Fitting a minibinder to the helices of a restriction endonuclease subunit

A protein surface that mixes hydrocarbon with charge poses a double problem: a partner must cover the nonpolar side chains closely while leaving the charged ones access to water or a countercharge. The largely helical site considered here, where leucines, isoleucines and phenylalanines lie among lysines, is such a surface. It belongs to restriction endonuclease subunit S from Mycoplasmopsis felis, possibly represented by a single domain.

The target sequence is: MLFHKNRRYKNKYISHTKAKISELGLKNSSAWIIPKNNILFSNGATIGNVSINKVDLSTKQGIVGMIIKKKFNLEFIYYLLKSQTFQSKVAEKITVSTIPTVAIFNLKKIELFLTTKSIEQQKIGDFFSKIDNIINLHQSKLNKLKQIKEALLQKMFV

The starting binder, with 66 residues and three helices, is: SDDTEGMTPEQKKALKDLIKLLKKYADDMEEDAAKGTEEGAKKVREKQKKAENDPEIQKAMDILMS

All structures and outcomes described here are model-based predictions, untested by experiment. Each candidate carries one mutation in the binder and is compared with the reference, the best design up to that point.

Changing methionine 65 to glutamate, at the end of the third helix, leaves the prediction about level. Methionine lies against the target's Lys130 and Ile134; glutamate keeps the isoleucine contact and forms a salt bridge with the lysine. The new charge pair may simply offset lost nonpolar contact, and the mutation is not kept.

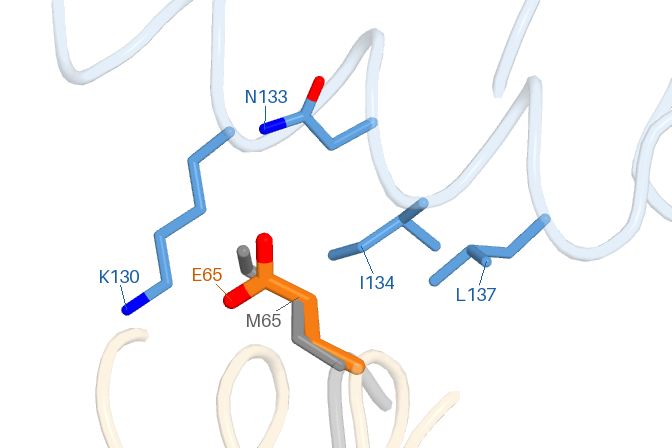
Methionine 65 to glutamate, with the old side chain gray, the new one orange and the target's Lys130, Asn133, Ile134 and Leu137 blue. The close-ups each come from a single predicted structure, whose polar contacts are dashed; the text goes by what most predictions agree on, which may be fewer bonds.

Threonine 37 to methionine, in the loop between the first two helices, brings a large predicted loss. Threonine only grazes the target's Phe113 and Val158, and the candidate cannot be placed reliably on the target. So little original contact does not explain the loss, though threonine may help shape the loop.

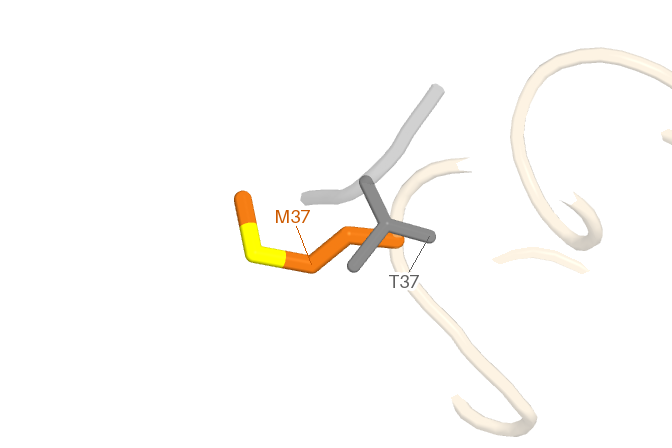
Threonine 37 to methionine, laid onto the earlier design's pose, with no target residue close enough to draw.

With glutamate 46 to tryptophan, in the second helix, the modelled interaction hardly changes. Glutamate has no consistent partner, and tryptophan merely brushes the target's Lys10, Asn11 and Ile14. The binder's Arg45 and Lys49 also reach Ile14, while Arg45 loses its close fit against the target's Glu120. A large ring apparently adds little at this fringe.

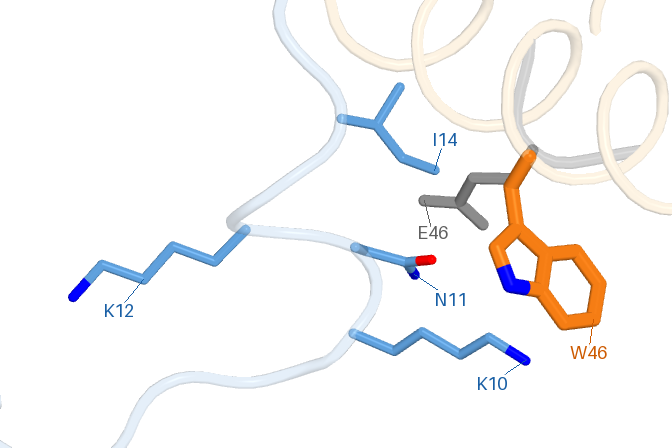
Glutamate 46 to tryptophan, with the target's Lys10, Asn11, Lys12 and Ile14.

Next door, arginine 45 to serine comes out far behind in the prediction. Arginine lies along the target's His16, Glu120 and Ile124 and makes a salt bridge with the glutamate. Serine has neither the length nor the charge for this, which probably explains why no dependable binding arrangement emerges.

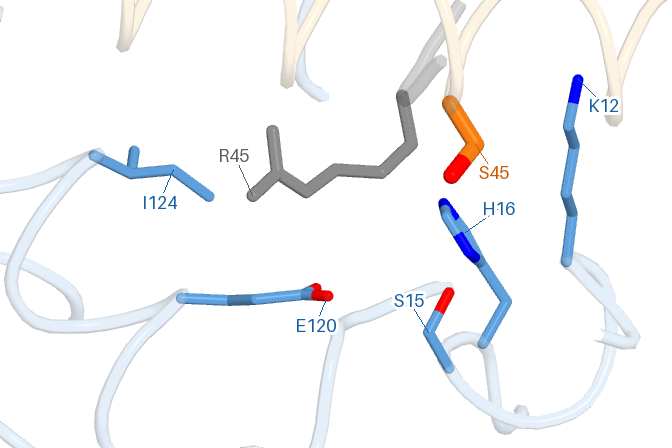
Arginine 45 to serine, laid onto the earlier design's pose, with the target's Lys12, Ser15, His16, Glu120 and Ile124.

Lysine 42 to glutamate, a turn earlier in that helix, gives neither a predicted gain nor a loss. Lysine rests against the target's Tyr13 and His16, whereas glutamate finds no lasting partner. Other contacts shift both ways, with the binder's Ala41 leaving the target's Phe113 and its Leu15 reaching the target's Leu142. The lysine seems dispensable, but the reference stands.

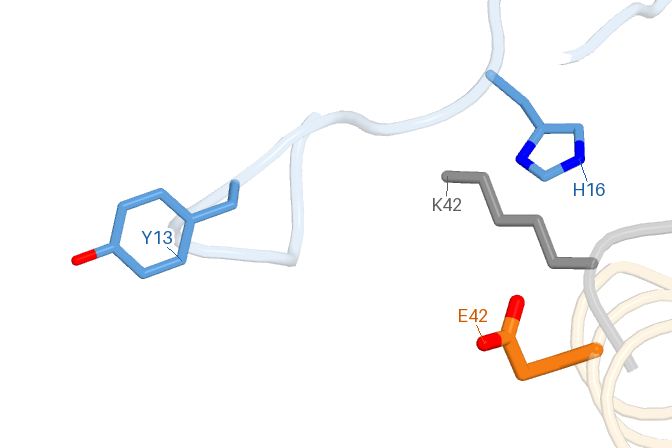
Lysine 42 to glutamate, with the target's Tyr13 and His16.

When the third helix takes leucine 64 to tyrosine, the modelled interaction gets much weaker. Leucine sits against the target's Ile134, and its backbone hydrogen-bonds to the target's His138. The candidate has no trustworthy placement, perhaps because a rigid ring cannot fit where the branched side chain does.

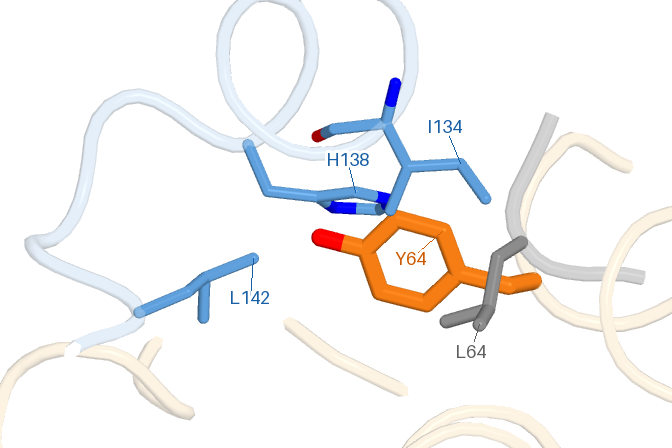
Leucine 64 to tyrosine, laid onto the earlier design's pose, with the target's Ile134, His138 and Leu142.

The neighboring mutation, methionine 65 to isoleucine, comes out about even and is set aside. Isoleucine retains the target's Ile134 and exchanges its Lys130 for Leu137. Since glutamate also serves, this position appears to accept either the charged or the nonpolar partners around it.

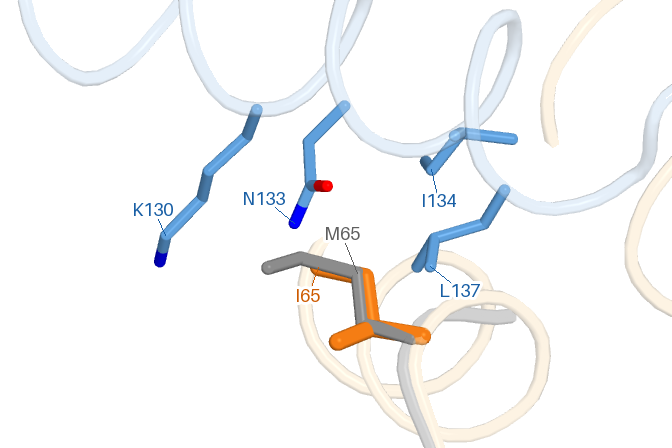
Methionine 65 to isoleucine, with the target's Lys130, Asn133, Ile134 and Leu137.

Glutamate 52 to methionine, late in the second helix, makes little difference to the prediction. Glutamate touches the target's Lys123, and methionine extends that contact to Ile124 and Phe127. The binder's Arg45 gains a hydrogen bond to the backbone of the target's Val158, but its Ala41 loses the target's His16 and Phe113. These changes may cancel, and glutamate stays.

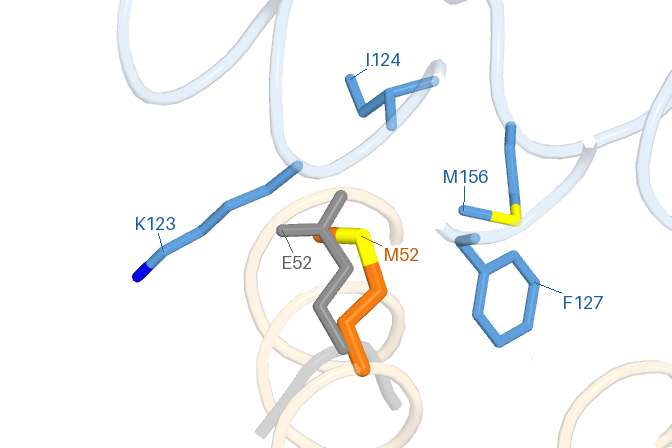
Glutamate 52 to methionine, with the target's Lys123, Ile124, Phe127 and Met156.

Glutamine 48 to phenylalanine, midway along the second helix, comes out ahead in the prediction. Glutamine holds a polar amide against the target's nonpolar Ile124 and Met156. Phenylalanine keeps Ile124 and reaches Phe127 and Phe128, and the binder's Ile57 now meets Phe127 too. An aromatic ring plausibly suits this hydrophobic patch better, outweighing lost contacts with Met156 and some backbone hydrogen bonds elsewhere. This candidate becomes the reference.

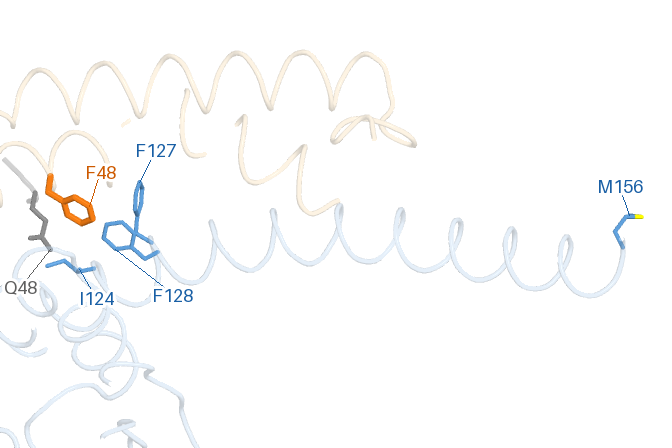
Glutamine 48 to phenylalanine, with the target's Ile124, Phe127, Phe128 and Met156.

On that background, leucine 64 to phenylalanine produces a predicted loss. The ring touches the target's Ile134 and His138, but the backbone hydrogen bond to His138 disappears, and contacts gained elsewhere do not compensate. Because phenylalanine lacks tyrosine's hydroxyl, the ring itself is the likely difficulty in both.

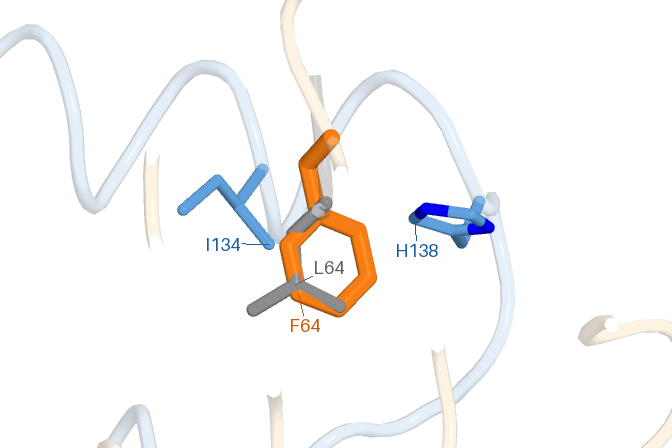
Leucine 64 to phenylalanine, with the old binder laid onto the new pose beside the target's Ile134 and His138.

Lysine 49 to isoleucine, in the second helix, also falls behind in the prediction. Lysine lies against the target's Glu120 and forms a salt bridge with it; isoleucine touches the target's Lys123 instead. Together with the result at position 45, this suggests that long, positive side chains suit the area around Glu120.

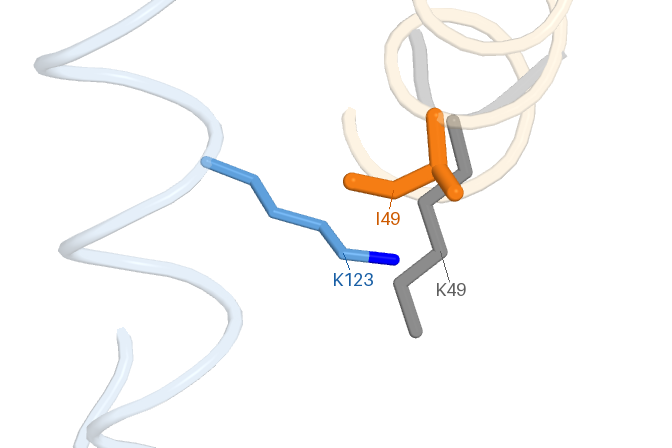
Lysine 49 to isoleucine, with the old binder laid onto the new pose beside the target's Lys123.

In the first helix, leucine 18 to alanine makes the modelled interaction far weaker. Leucine, which contacts the target's Leu145 in the starting design, only skims the target's Ile134 in the reference, yet the candidate has no reliable docked arrangement. Direct contact hardly accounts for this; the leucine may support the binder's own helical bundle.

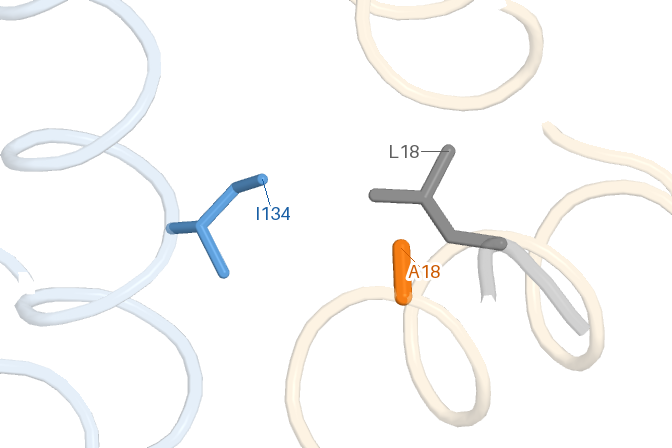
Leucine 18 to alanine, with the target's Ile134.

Glycine 36 to methionine, in the loop after the first helix, yields a predicted gain. Glycine lightly touches the target's Phe113, and methionine is scarcely more engaged, brushing Phe113 and Val158. Such faint contacts leave the gain unexplained, particularly as methionine at position 37 fares so differently. The mutation joins Phe48 in the reference.

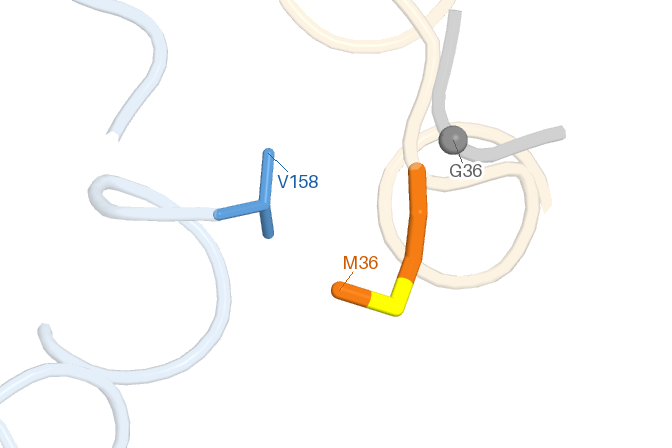
Glycine 36 to methionine, with the target's Val158.

With isoleucine 19 to glutamine, in the first helix, the modelled interaction gets stronger. Isoleucine contacts the target's Lys144 and Leu145; glutamine contacts Lys144 and Ile148, which the binder's Lys23 no longer touches. A flexible side chain with a polar tip may suit this border between charge and hydrocarbon, although no new hydrogen bond appears. Gln19 is carried forward.

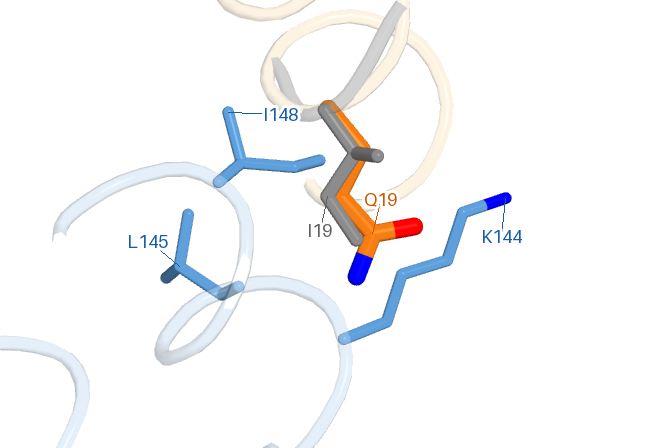
Isoleucine 19 to glutamine, with the target's Lys144, Leu145 and Ile148.

Repeated on the updated reference, leucine 64 to phenylalanine comes out far behind in the prediction. Again the ring meets the target's Ile134 and His138 at the expense of the backbone hydrogen bond, and the binder's Glu38 also loses the target's His16. The recurrence supports a poor fit for aromatic rings here.

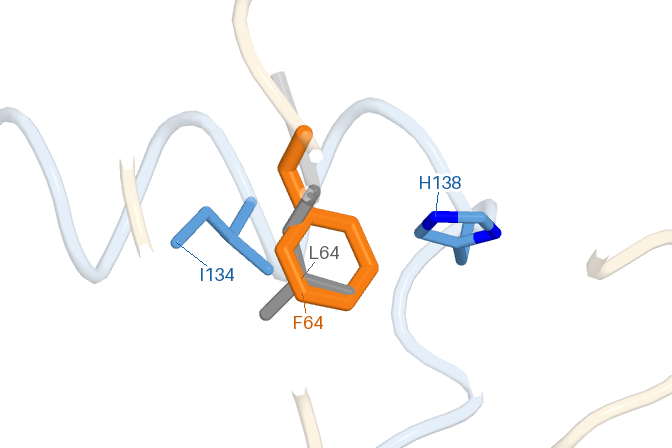
Leucine 64 to phenylalanine, with the target's Ile134 and His138.

Valine 44 to isoleucine, in the second helix, leaves the modelled interaction much as it is. The extra carbon turns glancing contact with the target's Lys155 and Met156 into a closer fit, while the binder's Glu38 loses the target's His16. With no net benefit, valine remains.

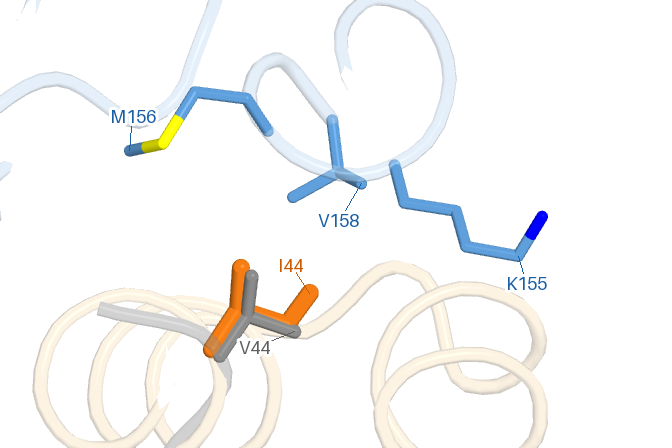
Valine 44 to isoleucine, with the target's Lys155, Met156 and Val158.

The best design overall therefore combines Gln19, Met36 and Phe48. It comes out far ahead of the start in the prediction, with a confidently modelled interface.

Its sequence is: SDDTEGMTPEQKKALKDLQKLLKKYADDMEEDAAKMTEEGAKKVREKFKKAENDPEIQKAMDILMS

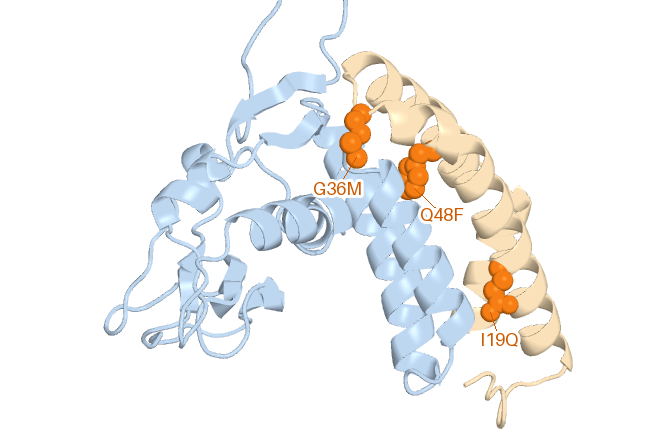
The final complex, with the target pale blue, the binder pale orange and side chains that differ from the start as orange spheres.

For this target, the predictions favor a hydrophobic center with charged and polar edges. Binder position 48 does better with phenylalanine, which in the final model meets the target's Ile124, Phe127, Phe128 and Met156. The binder's Leu22, Ile57 and Met61, none of them varied, also gather around Phe127. Long, positive side chains are favored at binder positions 45 and 49, with Lys49 retaining the salt bridge to the target's Glu120. Leucine is preferred at 18 and 64, glutamine at 19 and, for unclear reasons, methionine at 36, while 42, 44, 46, 52 and 65 tolerate the alternatives tried. The predictions argue against shortening the binder's Leu18 or Arg45, making position 49 nonpolar, placing methionine at 37, or putting an aromatic ring at 64.